Mutations in a minibinder designed against a Sphingomonas nucleotidyltransferase

The starting design was an 80-residue minibinder that rested two helices and their connecting loop against a mostly helical face of a Sphingomonas nucleotidyltransferase. All structures and binding effects described here were predicted by computation, not measured.

Target: MEQPRWHLRHDNLKSALNKLLTEAIDGLRAGRLSMLEREGLIQRFEYSWELGWKTMRDYLRATGAGVAVPVPTNVIRAAFAVGLIADGDAWIEAKNARNAMAHEYDRLRADEVAAAIRDRFHPLLLALDAALDRERSIGN

Starting design: DDDDDDDDDEEEEERLYLEVHSLMWALGRLVPPEEGRAILREFRRVRSIADPAKRRRALRPFIEVLREVLAAARRARAAQ

Predicted structure:
Amino acid sequence: MEQPRWHLRHDNLKSALNKLLTEAIDGLRAGRLSMLEREGLIQRFEYSWELGWKTMRDYLRATGAGVAVPVPTNVIRAAFAVGLIADGDAWIEAKNARNAMAHEYDRLRADEVAAAIRDRFHPLLLALDAALDRERSIGN
Amino acid sequence: DDDDDDDDDEEEEERLYLEVHSLMWALGRLVPPEEGRAILREFRRVRSIADPAKRRRALRPFIEVLREVLAAARRARAAQ
Repeated sequence: MEQPRWHLRHDNLKSALNKLLTEAIDGLRAGRLSMLEREGLIQRFEYSWELGWKTMRDYLRATGAGVAVPVPTNVIRAAFAVGLIADGDAWIEAKNARNAMAHEYDRLRADEVAAAIRDRFHPLLLALDAALDRERSIGN
Repeated sequence: DDDDDDDDDEEEEERLYLEVHSLMWALGRLVPPEEGRAILREFRRVRSIADPAKRRRALRPFIEVLREVLAAARRARAAQ
């Protein structure tokens, strides 16, 4: 039986979290990230966040709660409204930090950004991954 | 103009980004800082291409360059 599209994108999100972002965070905890590795952590976070909101979009579309204008803010609010994510304000904060990194990266210290990813934003992605796992387990 | 075609293109681009990030991580301890900065500058340029098809076409040769740099860096380390 062919999997829903959001299952395939969820697989990519899970792979990015497990194989890319968690590895980089483990390296940060060891205190040994080079400059390229610190940038790699930030890029892995941006990539995982992008996969996160797009997986939310595909899930909402497949379950009949799709949004008319599927930009990240609208998708995140709709995902909160249906209970897929518990903390829509935190996801908006992560979006704003991600946008600041894209436009004014040089004003943010790499260490401060890395700590925010480790302590504040990575848990949001893990919670989404767990919620999506639960949705798959009940047949969605 | 099929929604499935757009989603397939997005999935391909996501896979290309996974490859880039894996290569950049492998390179992180193997290249000097100035080469690392050059790699990051080129990645940011490619990522900023607005047209998704053009961006994917630019990602593929960038990935090949990263593979070549990684192979060369590994040969240099093995020679030490």

The binder's first helix began with an acidic stretch facing target Arg5, Arg9 and Arg57, then ran past target Tyr47, Leu20 and Arg44. The loop lay beside target Glu37, and the second helix covered target Met35, Leu36, Glu39 and Gln43. All mutations were in the binder, and each round started from the best design so far.

Round 1 tested S22A+L40I. Binder Ser22 had grazed target Leu20 and Arg44, while Leu40 packed against target Leu36 and Glu39. Predicted recognition of the target was intact, and the starting design was retained. Ala22 brushed only target Arg44, and Ile40 added target Met35 to its contacts. Elsewhere, binder Asp8 lost a salt bridge to target Arg5.

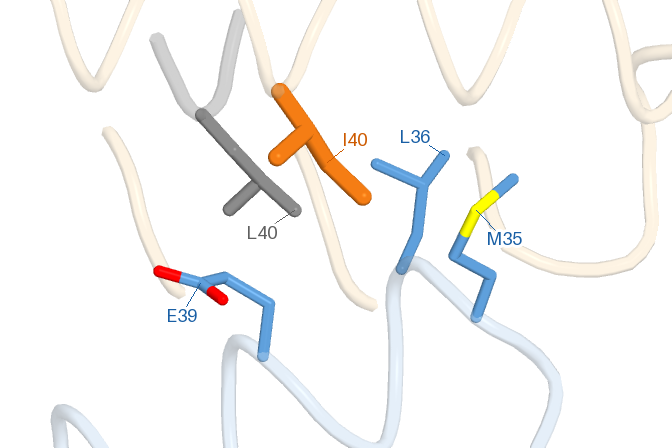
L40I beside target Met35, Leu36 and Glu39, with the old side chain gray, the new one orange and target residues blue. These views use one predicted model apiece and draw its polar contacts as dashes; the description keeps to bonds found in a majority of the models.

Round 2 introduced E11A+R29Q. Binder Glu11 had formed a salt bridge with target Arg5. Binder Arg29 had formed one with target Glu37 and hydrogen-bonded to the backbone of target Arg32. The pair made for an essentially unchanged binder in the prediction and was set aside. Both salt bridges disappeared, although Gln29 hydrogen-bonded to target Glu37, suggesting that neither charge was essential here.

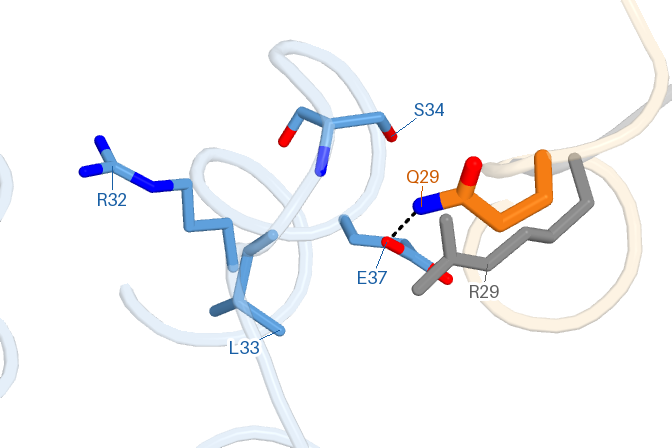
R29Q near target Arg32, Leu33, Ser34 and Glu37.

Round 3 combined L18H+G36A. Binder Leu18 had packed against target Ala16, Leu20 and Tyr47, while Gly36 barely reached target Met35 and Leu36. The computed bond with the target was about as strong as before, and neither mutation was kept. The variant could not be placed reliably, so its contacts offered no explanation.

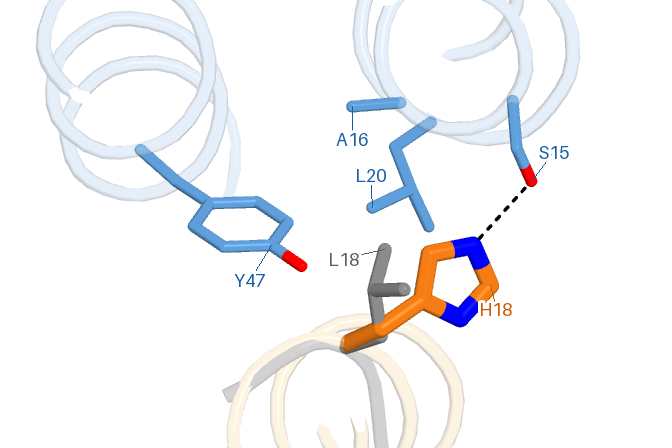
L18H near target Ser15, Ala16, Leu20 and Tyr47.

Round 4 tested D7E+G36A. Binder Asp7 had formed salt bridges with target Arg5, Arg9, Arg57 and Arg61, and Gly36 had skimmed target Met35 and Leu36. According to the model, the pair left binding unaffected, and it was dropped. The longer Glu7 retained the bridges to target Arg5 and Arg61, and Ala36 packed against target Leu36. Binder Arg47 lost its hydrogen bond to target Gln43. Small gains and losses may have cancelled.

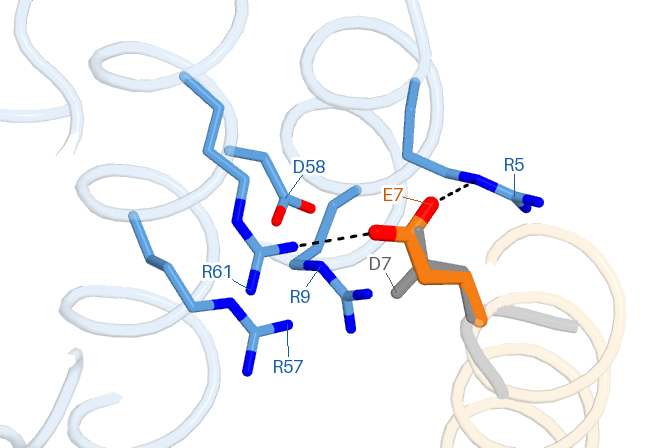
D7E among target Arg5, Arg9, Arg57, Asp58 and Arg61.

Round 5 shortened two side chains with E11D+L40V. Binder Glu11 had paired with target Arg5, and Leu40 had lain against target Leu36 and Glu39. Modelled recognition stayed about the same, so the starting design remained the best design so far. Asp11 scarcely reached target Arg5 and Arg9, while Val40 packed only against target Glu39. The shorter reach appeared to be tolerated.

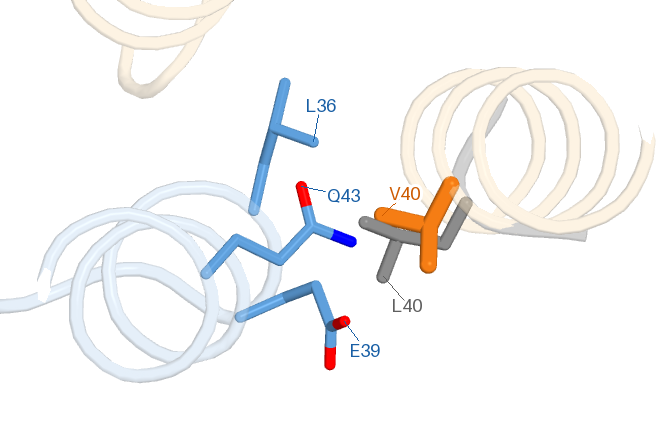
L40V beside target Leu36, Glu39 and Gln43.

Round 6 introduced D7L+L18W, replacing binder Asp7 among the target arginines and Leu18 against target Ala16, Leu20 and Tyr47. The result was predicted to be an equivalent binder and was not carried forward. Leu7 packed against target Arg5, and the bulky Trp18 only against target Leu20. Salt bridges from binder positions 7, 8 and 11 vanished, again suggesting that these charge pairs were individually expendable.

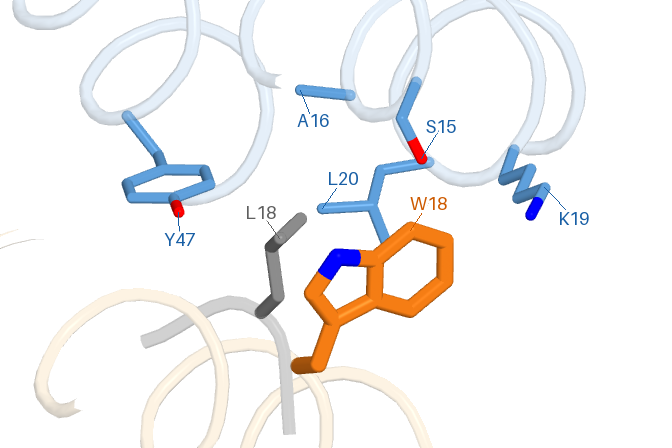
L18W near target Ser15, Ala16, Lys19, Leu20 and Tyr47.

Round 7 tested L18H+R47H. Binder Leu18 had contacted target Ala16, Leu20 and Tyr47, while Arg47 hydrogen-bonded to target Gln43 and formed a salt bridge with target Glu46. The predicted bond matched that of the best design so far, which was retained. As with the earlier His18 variant, the binding arrangement was too uncertain to interpret.

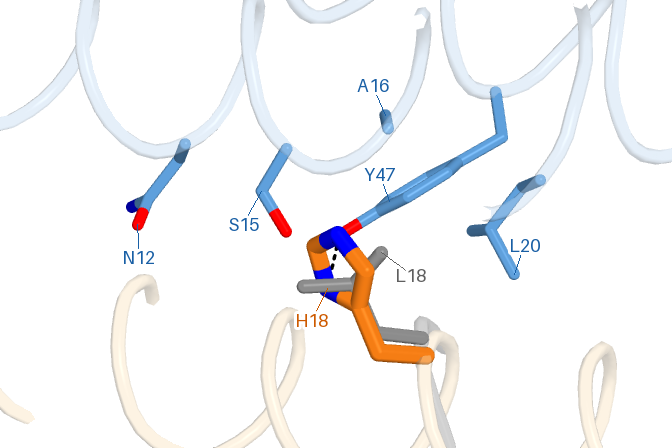
L18H near target Asn12, Ser15, Ala16, Leu20 and Tyr47.

Round 8 introduced H21L alone. Binder His21 had packed against target Gln43, Arg44 and Tyr47, with a backbone hydrogen bond involving that arginine. According to the model, H21L greatly increased binding, and this variant became the best design so far. Leu21 kept the Gln43 contact and the backbone bond, while binder Glu14 gained a hydrogen bond to target Tyr47. These contacts did not explain so large an effect. Plausibly, leucine suited the nonpolar portions of the surrounding side chains better than histidine, whose polar ring is costly to bury.

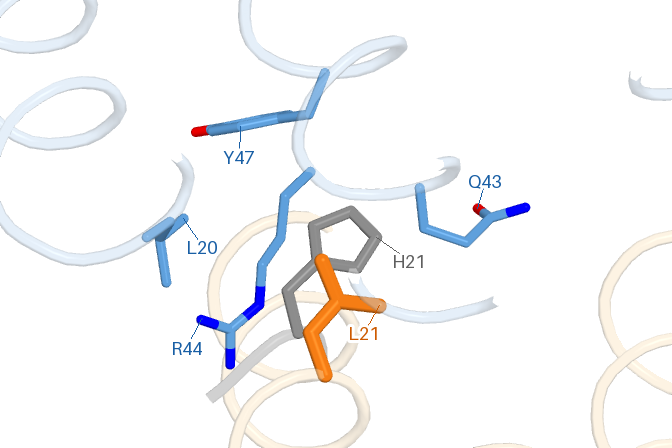
H21L among target Leu20, Gln43, Arg44 and Tyr47.

Round 9 added L18F+L40V. In this background, binder Leu18 had packed only against target Tyr47, and Leu40 against target Met35 and Glu39. Predicted recognition was better, and both mutations were carried forward. Phe18 spread across target Ser15, Lys19, Leu20 and Tyr47, while Val40 kept its predecessor's contacts. Binder Glu10 also gained salt bridges to target Arg9 and Arg57. The phenyl ring may have fitted this patch better than leucine or the larger tryptophan, but neither mutation was tested alone.

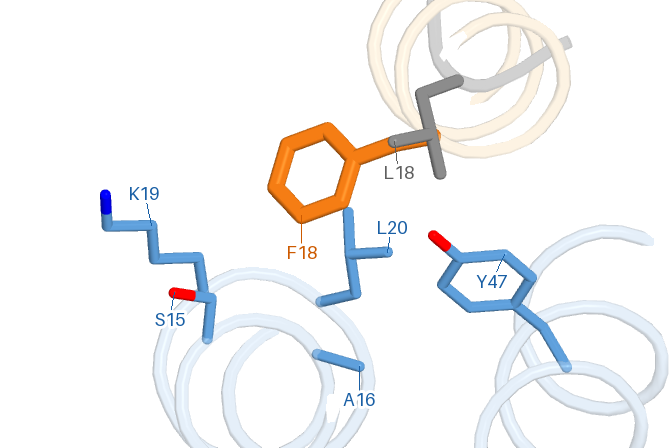
L18F beside target Ser15, Ala16, Lys19, Leu20 and Tyr47.

Round 10 tested R29K+V40I. Binder Arg29 had engaged target Glu37 and the backbone of target Arg32, and Val40 had packed against target Met35 and Glu39. The pair made for a better predicted binder and was adopted. Lys29 preserved the arginine's interactions, while Ile40 also reached target Leu36. Fuller nonpolar packing may have helped, although isoleucine had brought no net gain alongside S22A, and lysine could equally have contributed.

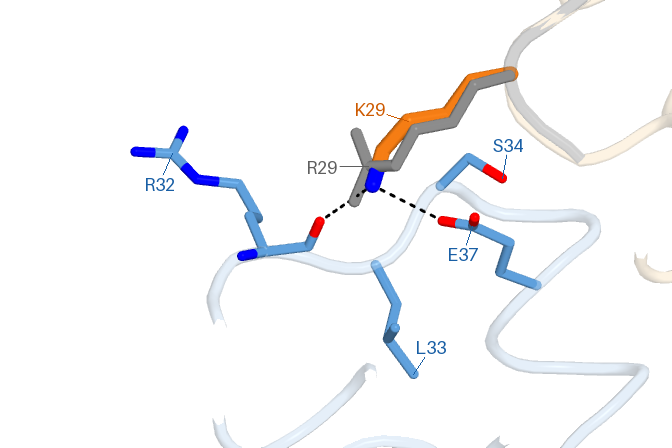
R29K near target Arg32, Leu33, Ser34 and Glu37.

Round 11 introduced F43Y, where binder Phe43 had packed against target Gln43. The modelled bond was about as strong as in the best design so far, and phenylalanine was retained. Tyr43 kept the packing and added a hydrogen bond to the same glutamine, which perhaps merely replaced one made with water.

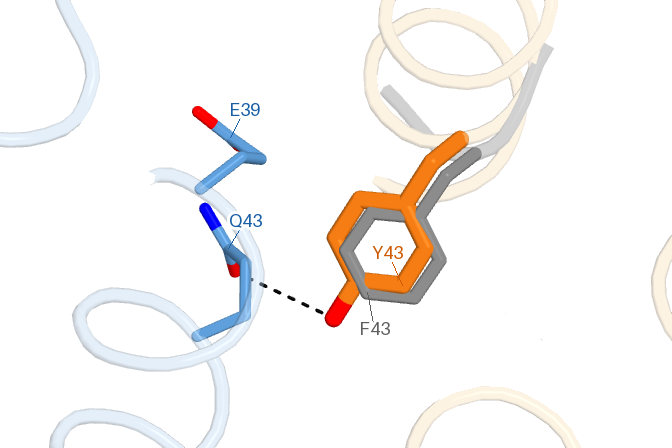
F43Y beside target Glu39 and Gln43.

Round 12 combined D7F+P33I. Binder Asp7 had packed against and formed a salt bridge with target Arg5, while Pro33 had no consistent target contact. The model indicated unaffected binding, and the pair was discarded. Phe7 lay against target Arg5, Leu8 and Arg9, and Ile33 just brushed target Met35. The added packing may have offset the lost charge pair.

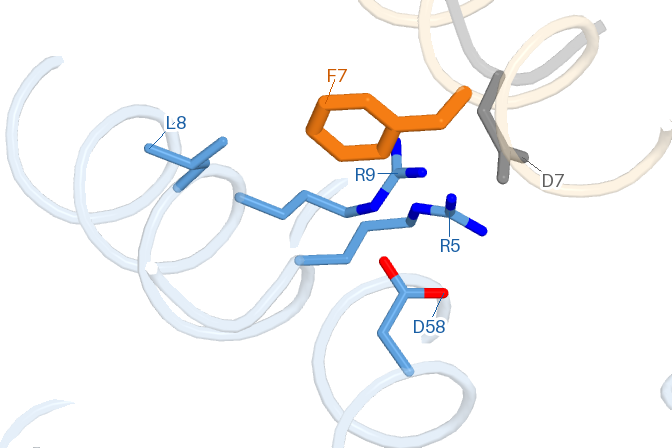
D7F near target Arg5, Leu8, Arg9 and Asp58.

Round 13 reversed a charge with K29E. Binder Lys29 had paired with target Glu37 and hydrogen-bonded to the backbone of target Arg32. Predicted recognition was poorer, so lysine stayed. Glu29 lost both interactions and placed a negative charge near target Glu37. Since neutral glutamine had been tolerated alongside E11A, repulsion probably mattered more than the missing salt bridge.

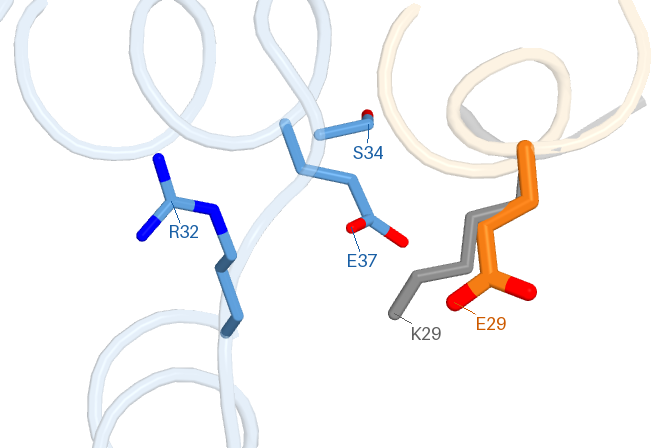
K29E near target Arg32, Ser34 and Glu37.

Round 14 tested F43M, again replacing the binder ring that rested on target Gln43. It made for an unchanged binder in the calculations and was not kept. The flexible Met43 packed against target Glu39 and Gln43, suggesting that this position did not require an aromatic side chain.

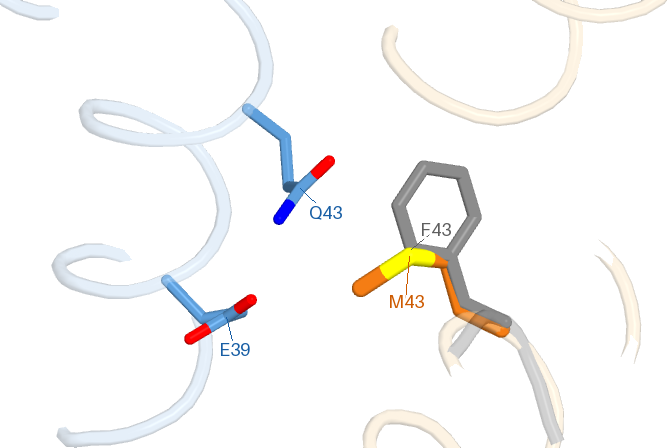
F43M beside target Glu39 and Gln43.

Round 15 introduced W25Y. Binder Trp25 had packed against target Glu23, Ala24, Glu37 and Arg44. The computed bond was weaker than in the best design so far, and tryptophan was retained. Tyr25 touched the same residues, so the contacts alone did not account for the loss. The broader indole ring may have covered this surface more completely.

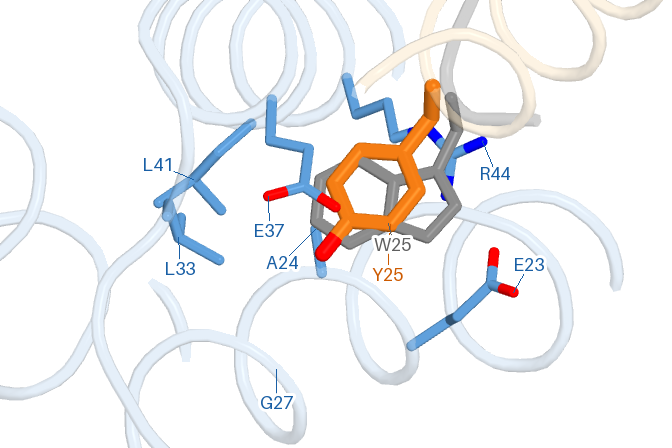
W25Y among target Glu23, Ala24, Leu33, Glu37 and Arg44.

Round 16 combined L21V+R47H. Binder Leu21 had by now packed against target Leu20, Gln43, Arg44 and Tyr47. Binder Arg47 had bonded to target Gln43 and Glu46 while lying near the like-charged target Arg98. According to the model, the pair sharply decreased binding, and it was rejected. Val21 lost target Leu20 and Tyr47, and His47 made only a hydrogen bond to target Glu46. Binder Phe18 and Trp25 also lost contact with target Ser15 and Glu23, respectively. Valine, shorter and less helix-favoring than leucine, may have loosened the central packing, but its effect could not be separated from that of R47H.

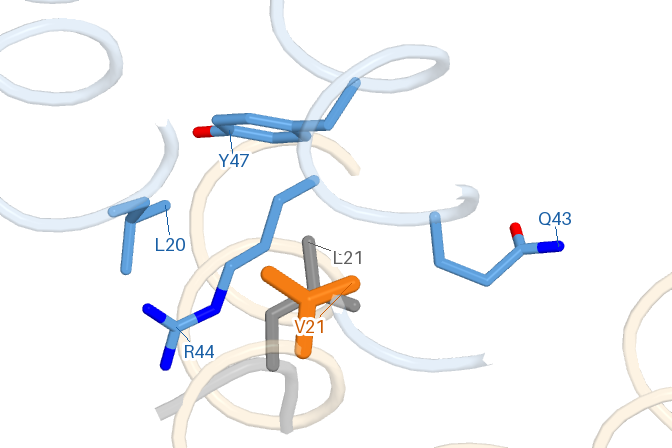
L21V among target Leu20, Gln43, Arg44 and Tyr47.

Round 17 tested D8S, where binder Asp8 had only grazed target Arg5. Predicted recognition was intact, and the mutation was not adopted. Ser8 made no lasting target contact, consistent with a peripheral position.

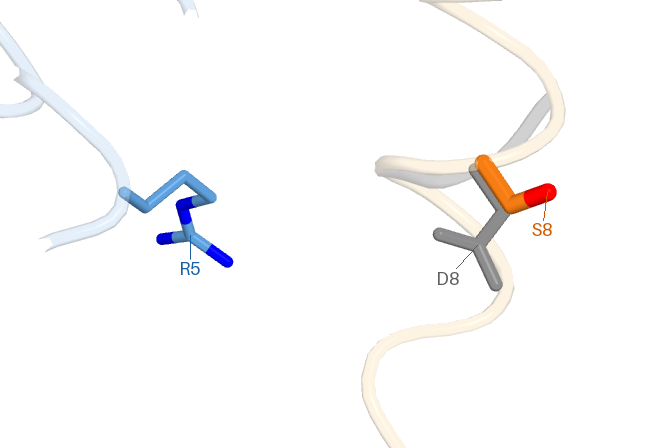
D8S near target Arg5.

The best design overall came from round 10 and differed from the start by L18F+H21L+R29K+L40I. Its interface was modelled with confidence, and its predicted binding was far better than that of the starting design.

Final design: DDDDDDDDDEEEEERLYFEVLSLMWALGKLVPPEEGRAIIREFRRVRSIADPAKRRRALRPFIEVLREVLAAARRARAAQ

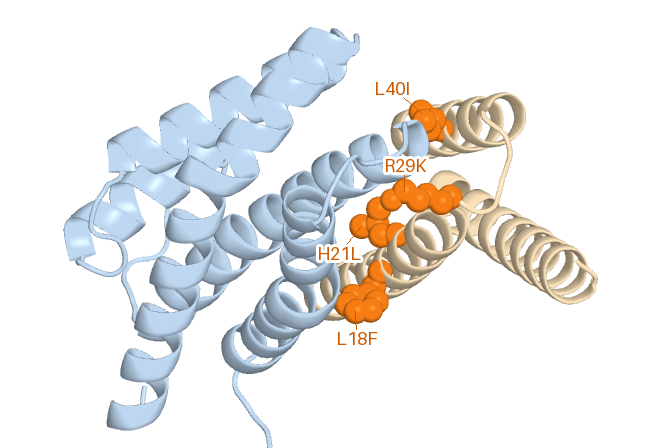
The final complex, with the target pale blue, the binder pale orange and side chains differing from the start shown as orange spheres.

The predictions favored a nonpolar stripe along the binder's first helix: leucine at position 21 against target Leu20, Gln43, Arg44 and Tyr47, and tryptophan at 25 against target Glu23, Ala24, Glu37 and Arg44. With less certainty, because they arrived in paired mutations, they favored phenylalanine at 18 beside target Leu20 and Tyr47, isoleucine at 40 over target Met35 and Leu36, and lysine at 29 facing target Glu37. Binder Arg44 and Arg47 supplied salt bridges to target Glu39 and Glu46, although their separate value was not established. Binder position 43 and the acidic positions 7, 8 and 11 tolerated the substitutions tried. The predictions argued against histidine at 21, tyrosine at 25, a negative charge at 29, and valine at 21 combined with histidine at 47.